Interviewer: The target is a lipocalin family protein from Bacteroidota: MKNIACCLFFCFLISCANPYDATLLLGKWKTDSWIENDSGKKFNNKMDFNFSDAEHYEIDYGSEKEKGKYWISNDFLHTIEEGKAEKKVKIISMSKDTFVFEMNRTGTLETVTLLKQ

The starting design is a 94-residue minibinder: SHLSQQDMEELLKLLEEILEDLKKMKDKSKKMKEIQQKIKEIIEKIKQGADPEEIKEEIRELFQMMKDYENEKGGWFPSDVNEKAYKIKKILQQ

Predicted structure:
């Protein structure tokens, strides 16, 4: 009886689990492409990430850097820069070598592809 | 794209909320102040009953200013601002 109850509880927790493994994010990621979805316009800017541990990130925009805390909830990557409001981006795909997300900038959807360094 | 009185009221509410969100940001640069001032001007025009087509054009100009700011800074606005901007674009596109 105890083993059956433990199995049911464990199955319930698994069904609520986040679909993305955040440990895949650890390390440095270089911007491969940054595209405005509707027009196909390509941006020449960079947004290089370093996920330095399970809680902290840095972004290098070239002209500026951003740092703070991150987490994954459902299919969103959330970031909160120190002393600022939360941002979130929709994870499109995430593997050991490729991270693709969609962000909303001023009402316009854009897709960023990052490659693991 | 036909803007009802209800649409204009919704635009006003969203613009006021964006203005308050931007005021909470720590960036006090000239460009941020220009964006906030543009929002205030649009809010006043709506309250004064300006032509909806003029309001659409003013909002397009505002959004270009905001996008230029994002591109220059290398980042983007907080999610609350961007979600409200998305709602505004949907209202203008109907």
């Amino acid at each position: 009886m105890k083993n059956i109850a433990c199995c049911l509880f464990f199955c319930f927790l698994i069904s609520c689990a986040n679909p993305y493994d955040a440990t895949l994010l650890l390390g440095k990621w270089k911007t491969d492409s940054w595209i405005e979805n509707d027009s196909g316009k390509k941006f020449n800017n960079k947004m290089d990430f370093n996920f330095s541990d399970a809680e902290h990130y840095e972004i290098d925009y070239g002209s500026e850097k951003e740092k703070g805390k991150y987490w994954i909830s459902n299919d969103f990557l959330h970031t909160i820069e120190e002393g600022k409001a939360e941002k979130k981006v929709k994870i499109i795909s995430m593997s050991k070598d490729t991270f693709v997300f969609e962000m909303n900038r001023t009402g316009t959807l854009e897709t960023v592809t990052l490659l693991k360094q | 794209s036909h803007l009802s009185q209800q649409d204009m009221e919704e635009l006003l509410k969203l613009l006021e909320e964006i203005l308050e969100d931007l005021k909470k940001m720590k960036d006090k640069s000239k460009k941020m102040k220009e964006i906030q001032q543009k929002i205030k001007e649009i809010i006043e025009k709506i309250k004064q009953g300006a032509d909806p087509e003029e309001i659409k054009e003013e909002i397009r100009e505002l959004f270009q200013m905001m996008k230029d700011y994002e591109n220059e800074k290398g980042g983007w606005f907080p999610s609350d601002v961007n979600e409200k901007a998305y709602k505004i674009k949907k209202i203008l596109q109907q």

Where do they meet?

Designer: The binder's third and fourth helices and the loop between them lie against target strands and loops, mainly from Ala85 to Lys88 and Met103 to Glu110. The structures and effects I describe are all computed from predicted interfaces, not measured.

Interviewer: The first candidate changes the binder's Lys67 to Arg and Ser79 to Thr. What happens?

Designer: Predicted affinity is essentially unchanged, so the starting design stays the current lead. Arg67 keeps the lysine's salt bridges to target Glu36 and Glu110 and hydrogen-bonds to the backbone of target Arg105, but sits near that residue's positive charge. Thr79 keeps serine's hydrogen bonds and adds packing against target Lys88.

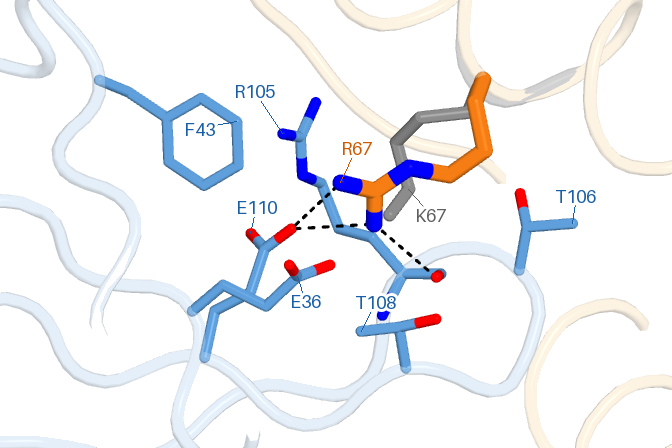
Lys67 to Arg, with the old side chain gray, the new one orange and target residues, including Glu36, Arg105 and Glu110, blue. The close-ups each come from a single predicted structure, whose polar contacts are dashed; the text counts only contacts that most of the models share.

Interviewer: What about Glu70 to Lys with Tyr86 to Trp?

Designer: That is expected to reduce affinity sharply, and no reliable bound arrangement emerges. In helix 3, Glu70 lies against target Arg105 and hydrogen-bonds to Thr106, so a lysine might be repelled. The larger ring at 86, facing target Gly107 from helix 4, could also contribute.

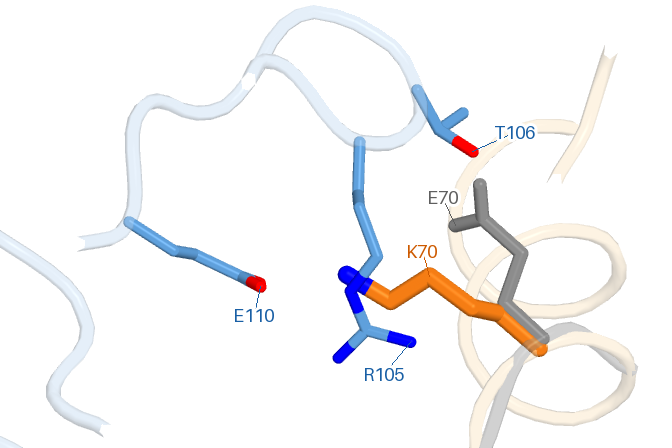
Glu70 to Lys, overlaid on the earlier pose near target Arg105 and Thr106.

Interviewer: And Ser79 to Arg with Asn82 to Val?

Designer: A large reduction in affinity is expected, with the binder's placement uncertain. Asn82, in helix 4, hydrogen-bonds to the backbone of target Asn104 and Thr106, which valine's side chain cannot do. Arg79 would also bring positive charge near target Lys88, so either swap could be responsible.

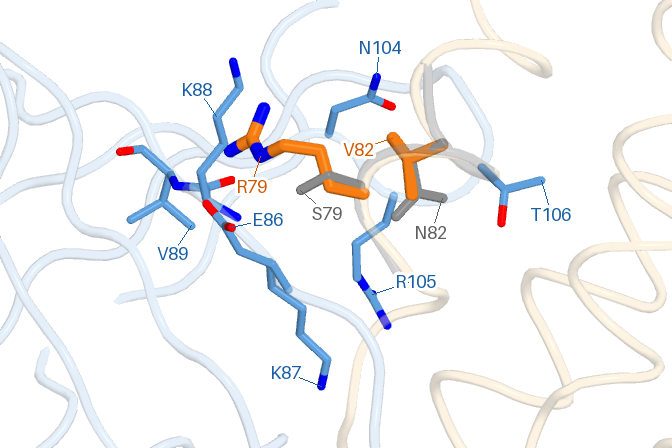
Ser79 to Arg and Asn82 to Val, overlaid on the earlier pose near target Lys88, Asn104 and Thr106.

Interviewer: Suppose Glu70 to Lys comes with Tyr86 to Met.

Designer: This too is expected to reduce affinity greatly, leaving no dependable pose. The shared charge reversal beside target Arg105 is a suspect, though both pairs also remove Tyr86.

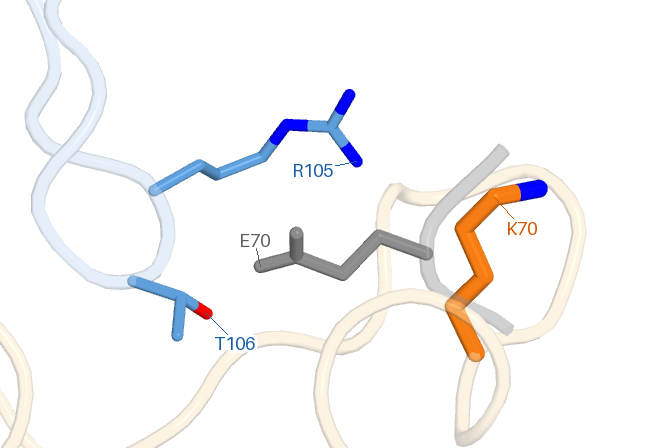
Glu70 to Lys beside target Arg105 and Thr106.

Interviewer: How about Phe63 to Trp with Glu70 to Met?

Designer: Expected affinity falls steeply, and the docking is unresolved. Methionine cannot reproduce glutamate's hydrogen bond to target Thr106, and tryptophan may crowd the spot where Phe63 rests on that same threonine.

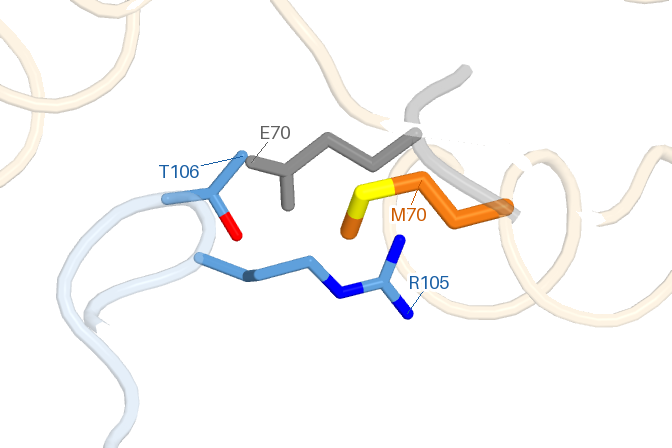
Glu70 to Met beside target Arg105 and Thr106.

Interviewer: What do His2 to Asn and Ser79 to Thr do?

Designer: Together they are expected to enhance affinity, and this becomes the current lead. At the start of helix 4, Thr79 preserves the hydrogen bonds to target Glu86 and Lys88, and its extra methyl group plausibly supplies the new packing on Lys88. Neither residue at position 2 touches the target consistently, but the swaps come together, so neither gets sole credit.

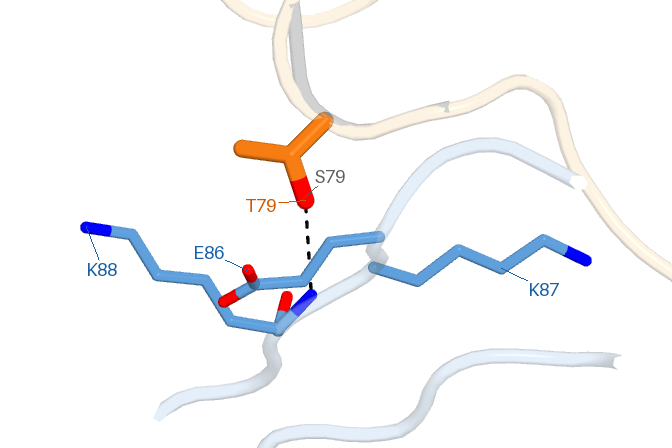
Ser79 to Thr near target Glu86, Lys87 and Lys88.

Interviewer: From there, Phe63 to Ser and Asn82 to Phe?

Designer: The pair is expected to reduce affinity severely, with no trustworthy complex. Serine gives up the ring resting on target Thr106, while phenylalanine puts nonpolar bulk where Asn82 bonds to the target backbone.

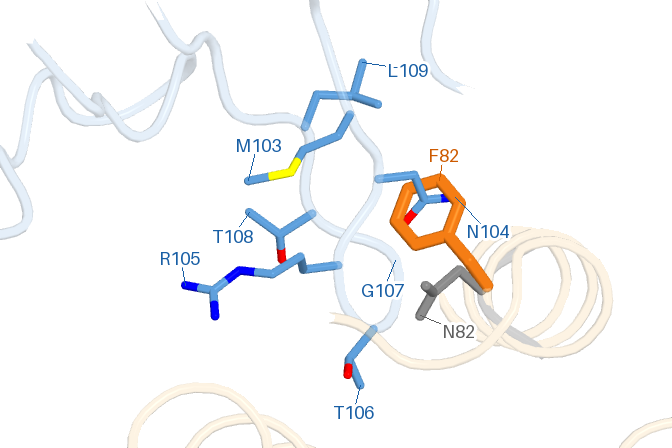
Asn82 to Phe, overlaid on the earlier pose near target Asn104, Arg105 and Thr106.

Interviewer: And Asn82 to His alone?

Designer: By itself it is expected to reduce affinity greatly, and the pose becomes uncertain. Histidine can form hydrogen bonds, so polarity seems insufficient. The backbone of target Asn104 and Thr106 probably needs the size and geometry of asparagine's amide.

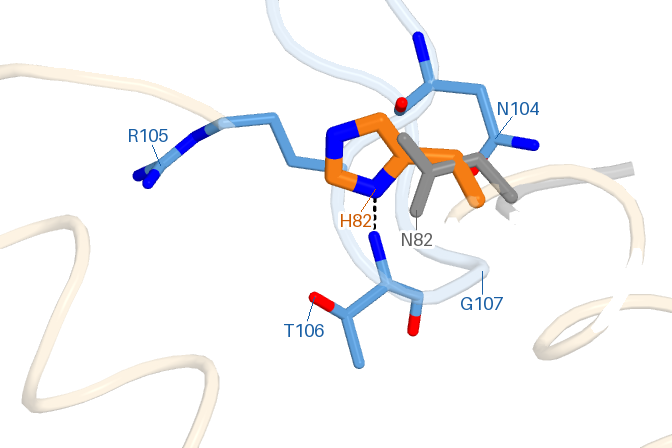
Asn82 to His near target Asn104, Arg105 and Thr106.

Interviewer: What does Glu70 to Asp do?

Designer: Expect a large reduction in affinity. Aspartate still lies against target Arg105 and forms a salt bridge with it, but the hydrogen bond to Thr106 disappears. Glutamate's extra carbon seems to provide reach that charge cannot replace.

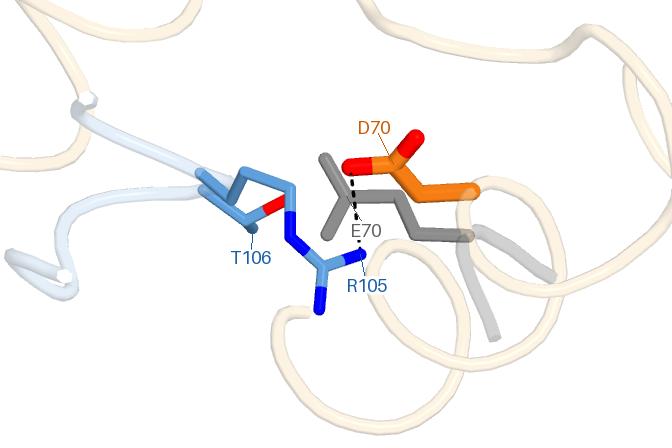
Glu70 to Asp beside target Arg105 and Thr106.

Interviewer: How does Lys67 to Arg fare with Trp76 to Glu?

Designer: It is expected to reduce affinity. Trp76, in the binder's loop, covers target Met47, Tyr61, Lys87, Met103 and Arg105. Glutamate retains only Lys87, with a salt bridge, and approaches the like charge of target Glu81. Thr79 also loses its backbone bond to target Glu86. Arg67 engages target Glu110 where lysine only grazes it in the current lead, evidently without rescuing the pair.

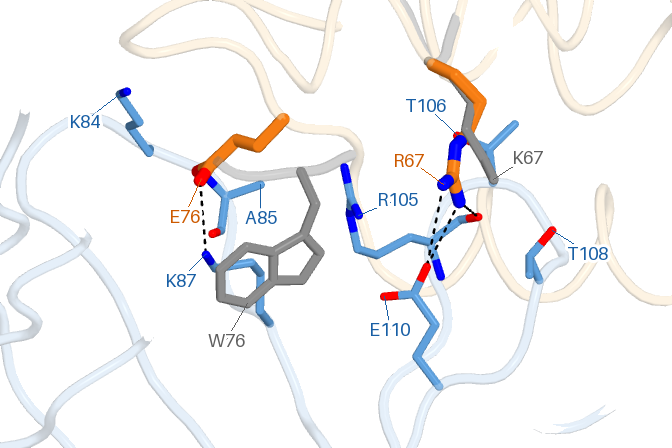
Trp76 to Glu and Lys67 to Arg, with the old binder overlaid on the new pose, near target Lys87, Arg105 and Glu110.

Interviewer: And Asn71 to Phe?

Designer: This swap is expected to enhance affinity greatly, making it the current lead. Asparagine, in helix 3, hydrogen-bonds to target Arg105, whereas the ring nestles against target Trp34, Phe43, Asn45 and Arg105. Covering that aromatic patch probably outweighs the lost bond. The binder's Lys67 and Glu70 also gain polar contacts with Arg105.

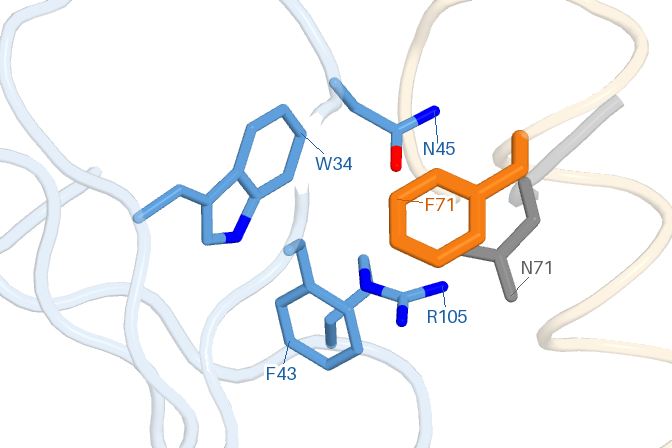
Asn71 to Phe among target Trp34, Phe43, Asn45 and Arg105.

Interviewer: What about the binder's Ala85 to Asn?

Designer: Affinity is expected to drop sharply. Both side chains touch target Thr106 from helix 4, but the binder's Lys67 now loses its hydrogen bonds to target Arg105 and Thr108 while gaining a salt bridge to Glu110. The larger residue may disturb a close fit, though the contacts don't establish that.

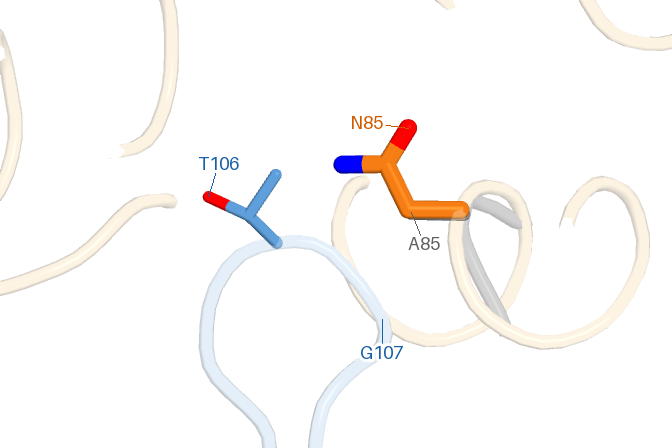
Ala85 to Asn near target Thr106 and Gly107.

Interviewer: And Gln64 to Glu with Lys67 to Arg?

Designer: They are expected to reduce affinity substantially. Arg67 gains salt bridges to target Glu36 and Glu110, but loses the hydrogen bond to Thr108 and nears Arg105's charge. Binder position 64 makes no lasting contact either way, so the size of the drop is unexplained.

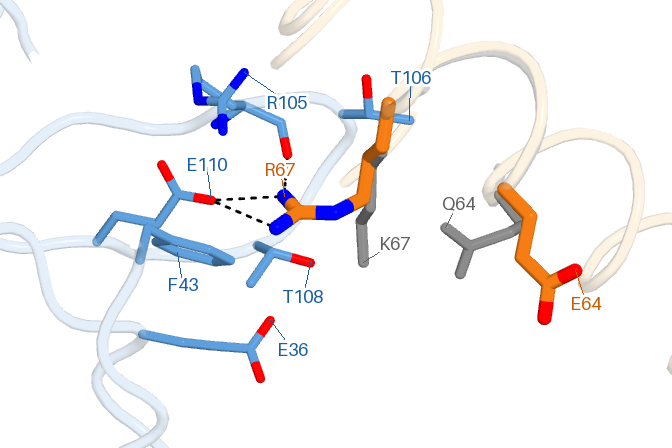
Lys67 to Arg and Gln64 to Glu, with target Glu36, Arg105 and Glu110.

Interviewer: How about Trp76 to Tyr and Phe77 to Tyr in the loop?

Designer: A large loss of affinity is expected. Tyr76 only brushes target Lys84 and Lys87, giving up tryptophan's broad packing, and Thr79 loses its backbone bond to target Glu86. Position 77 stays marginal. The loop may be sitting differently, but either swap could cause that.

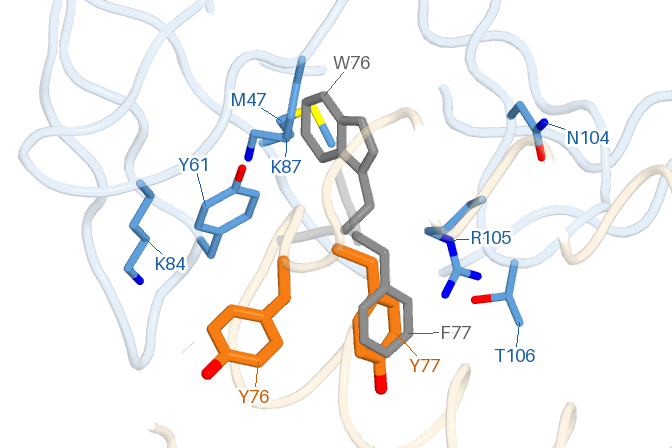
Trp76 to Tyr and Phe77 to Tyr near target Met47, Tyr61 and Lys87.

Interviewer: What does Lys67 to Arg do alone?

Designer: It is expected to reduce affinity. Its salt bridges to target Glu36 and Glu110 apparently don't make up for losing the Thr108 hydrogen bond and approaching the positive Arg105.

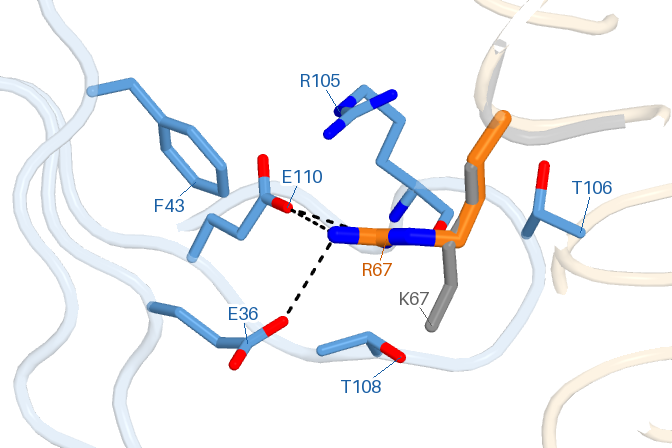
Lys67 to Arg near target Glu36, Arg105, Thr108 and Glu110.

Interviewer: And Lys67 to Arg with Trp76 to Pro?

Designer: That combination is expected to enhance affinity and becomes the current lead. Proline covers less surface but keeps the backbone bond to target Lys87 and packing on Lys87, Met103 and Arg105. Arg67 makes its salt bridges, Glu70 trades its own for a bond to the backbone of target Thr106, and Phe71 leaves target Trp34 and Asn45. Since Arg67 alone is unfavorable, proline seems to make the difference, perhaps by stiffening the loop, though it may need the arginine.

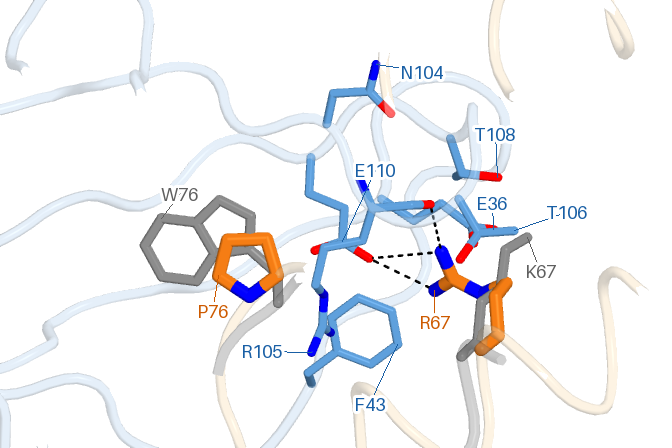
Trp76 to Pro and Lys67 to Arg, with target Glu36, Arg105 and Glu110.

Interviewer: What about Pro76 to Tyr with Pro78 to Lys?

Designer: This is expected to reduce affinity heavily. Tyr76 touches the same target residues and Lys78 still meets target Ala85, but the backbone bonds from position 76 to target Lys87 and from Thr79 to target Glu86 vanish. Removing both prolines may loosen the loop.

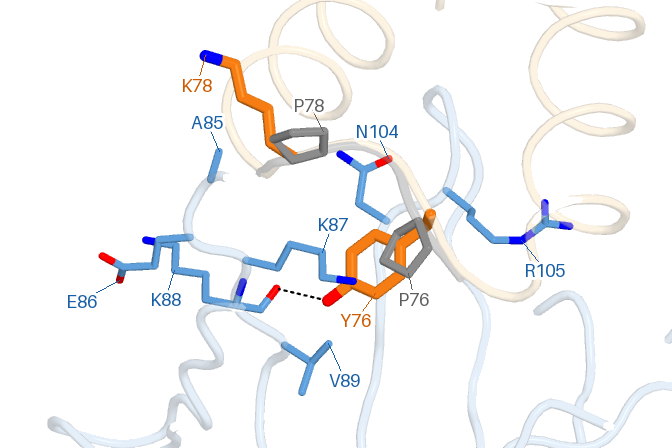
Pro76 to Tyr and Pro78 to Lys near target Ala85, Glu86 and Lys87.

Interviewer: Which design comes out best overall?

Designer: The one carrying His2 to Asn, Lys67 to Arg, Asn71 to Phe, Trp76 to Pro and Ser79 to Thr. Its interface is confidently modelled, and its expected affinity is far above the start's. Its sequence is: SNLSQQDMEELLKLLEEILEDLKKMKDKSKKMKEIQQKIKEIIEKIKQGADPEEIKEEIRELFQMMRDYEFEKGGPFPTDVNEKAYKIKKILQQ

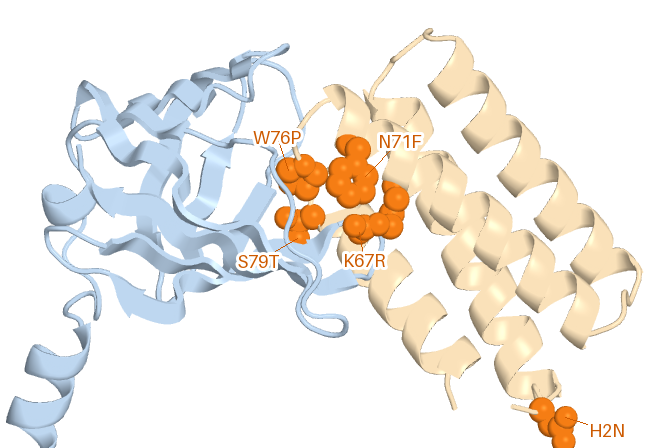
The final complex, with the target pale blue, the binder pale orange and side chains that differ from the start as orange spheres.

Interviewer: So what does this target want from a binder?

Designer: The predictions favor a close fit around the target's Asn104 to Gly107. On the binder, that means Glu70 to reach the target's Thr106, the amide of Asn82 for its backbone, and a small alanine at 85. An aromatic ring at 71, against target Phe43 and Arg105, gives the clearest gain. Phe63 and Tyr86 are sensible to keep, though neither is changed alone.

They also favor a loop that holds its backbone bonds to target Glu86 and Lys87, with prolines at 76 and 78 followed by Thr79. Position 67 suits a positive side chain facing target Glu36 and Glu110, but arginine is part of a gain only alongside Pro76. Avoid shortening Glu70, replacing Asn82, enlarging the binder's Ala85, or giving up a well-placed hydrogen bond just to add a salt bridge.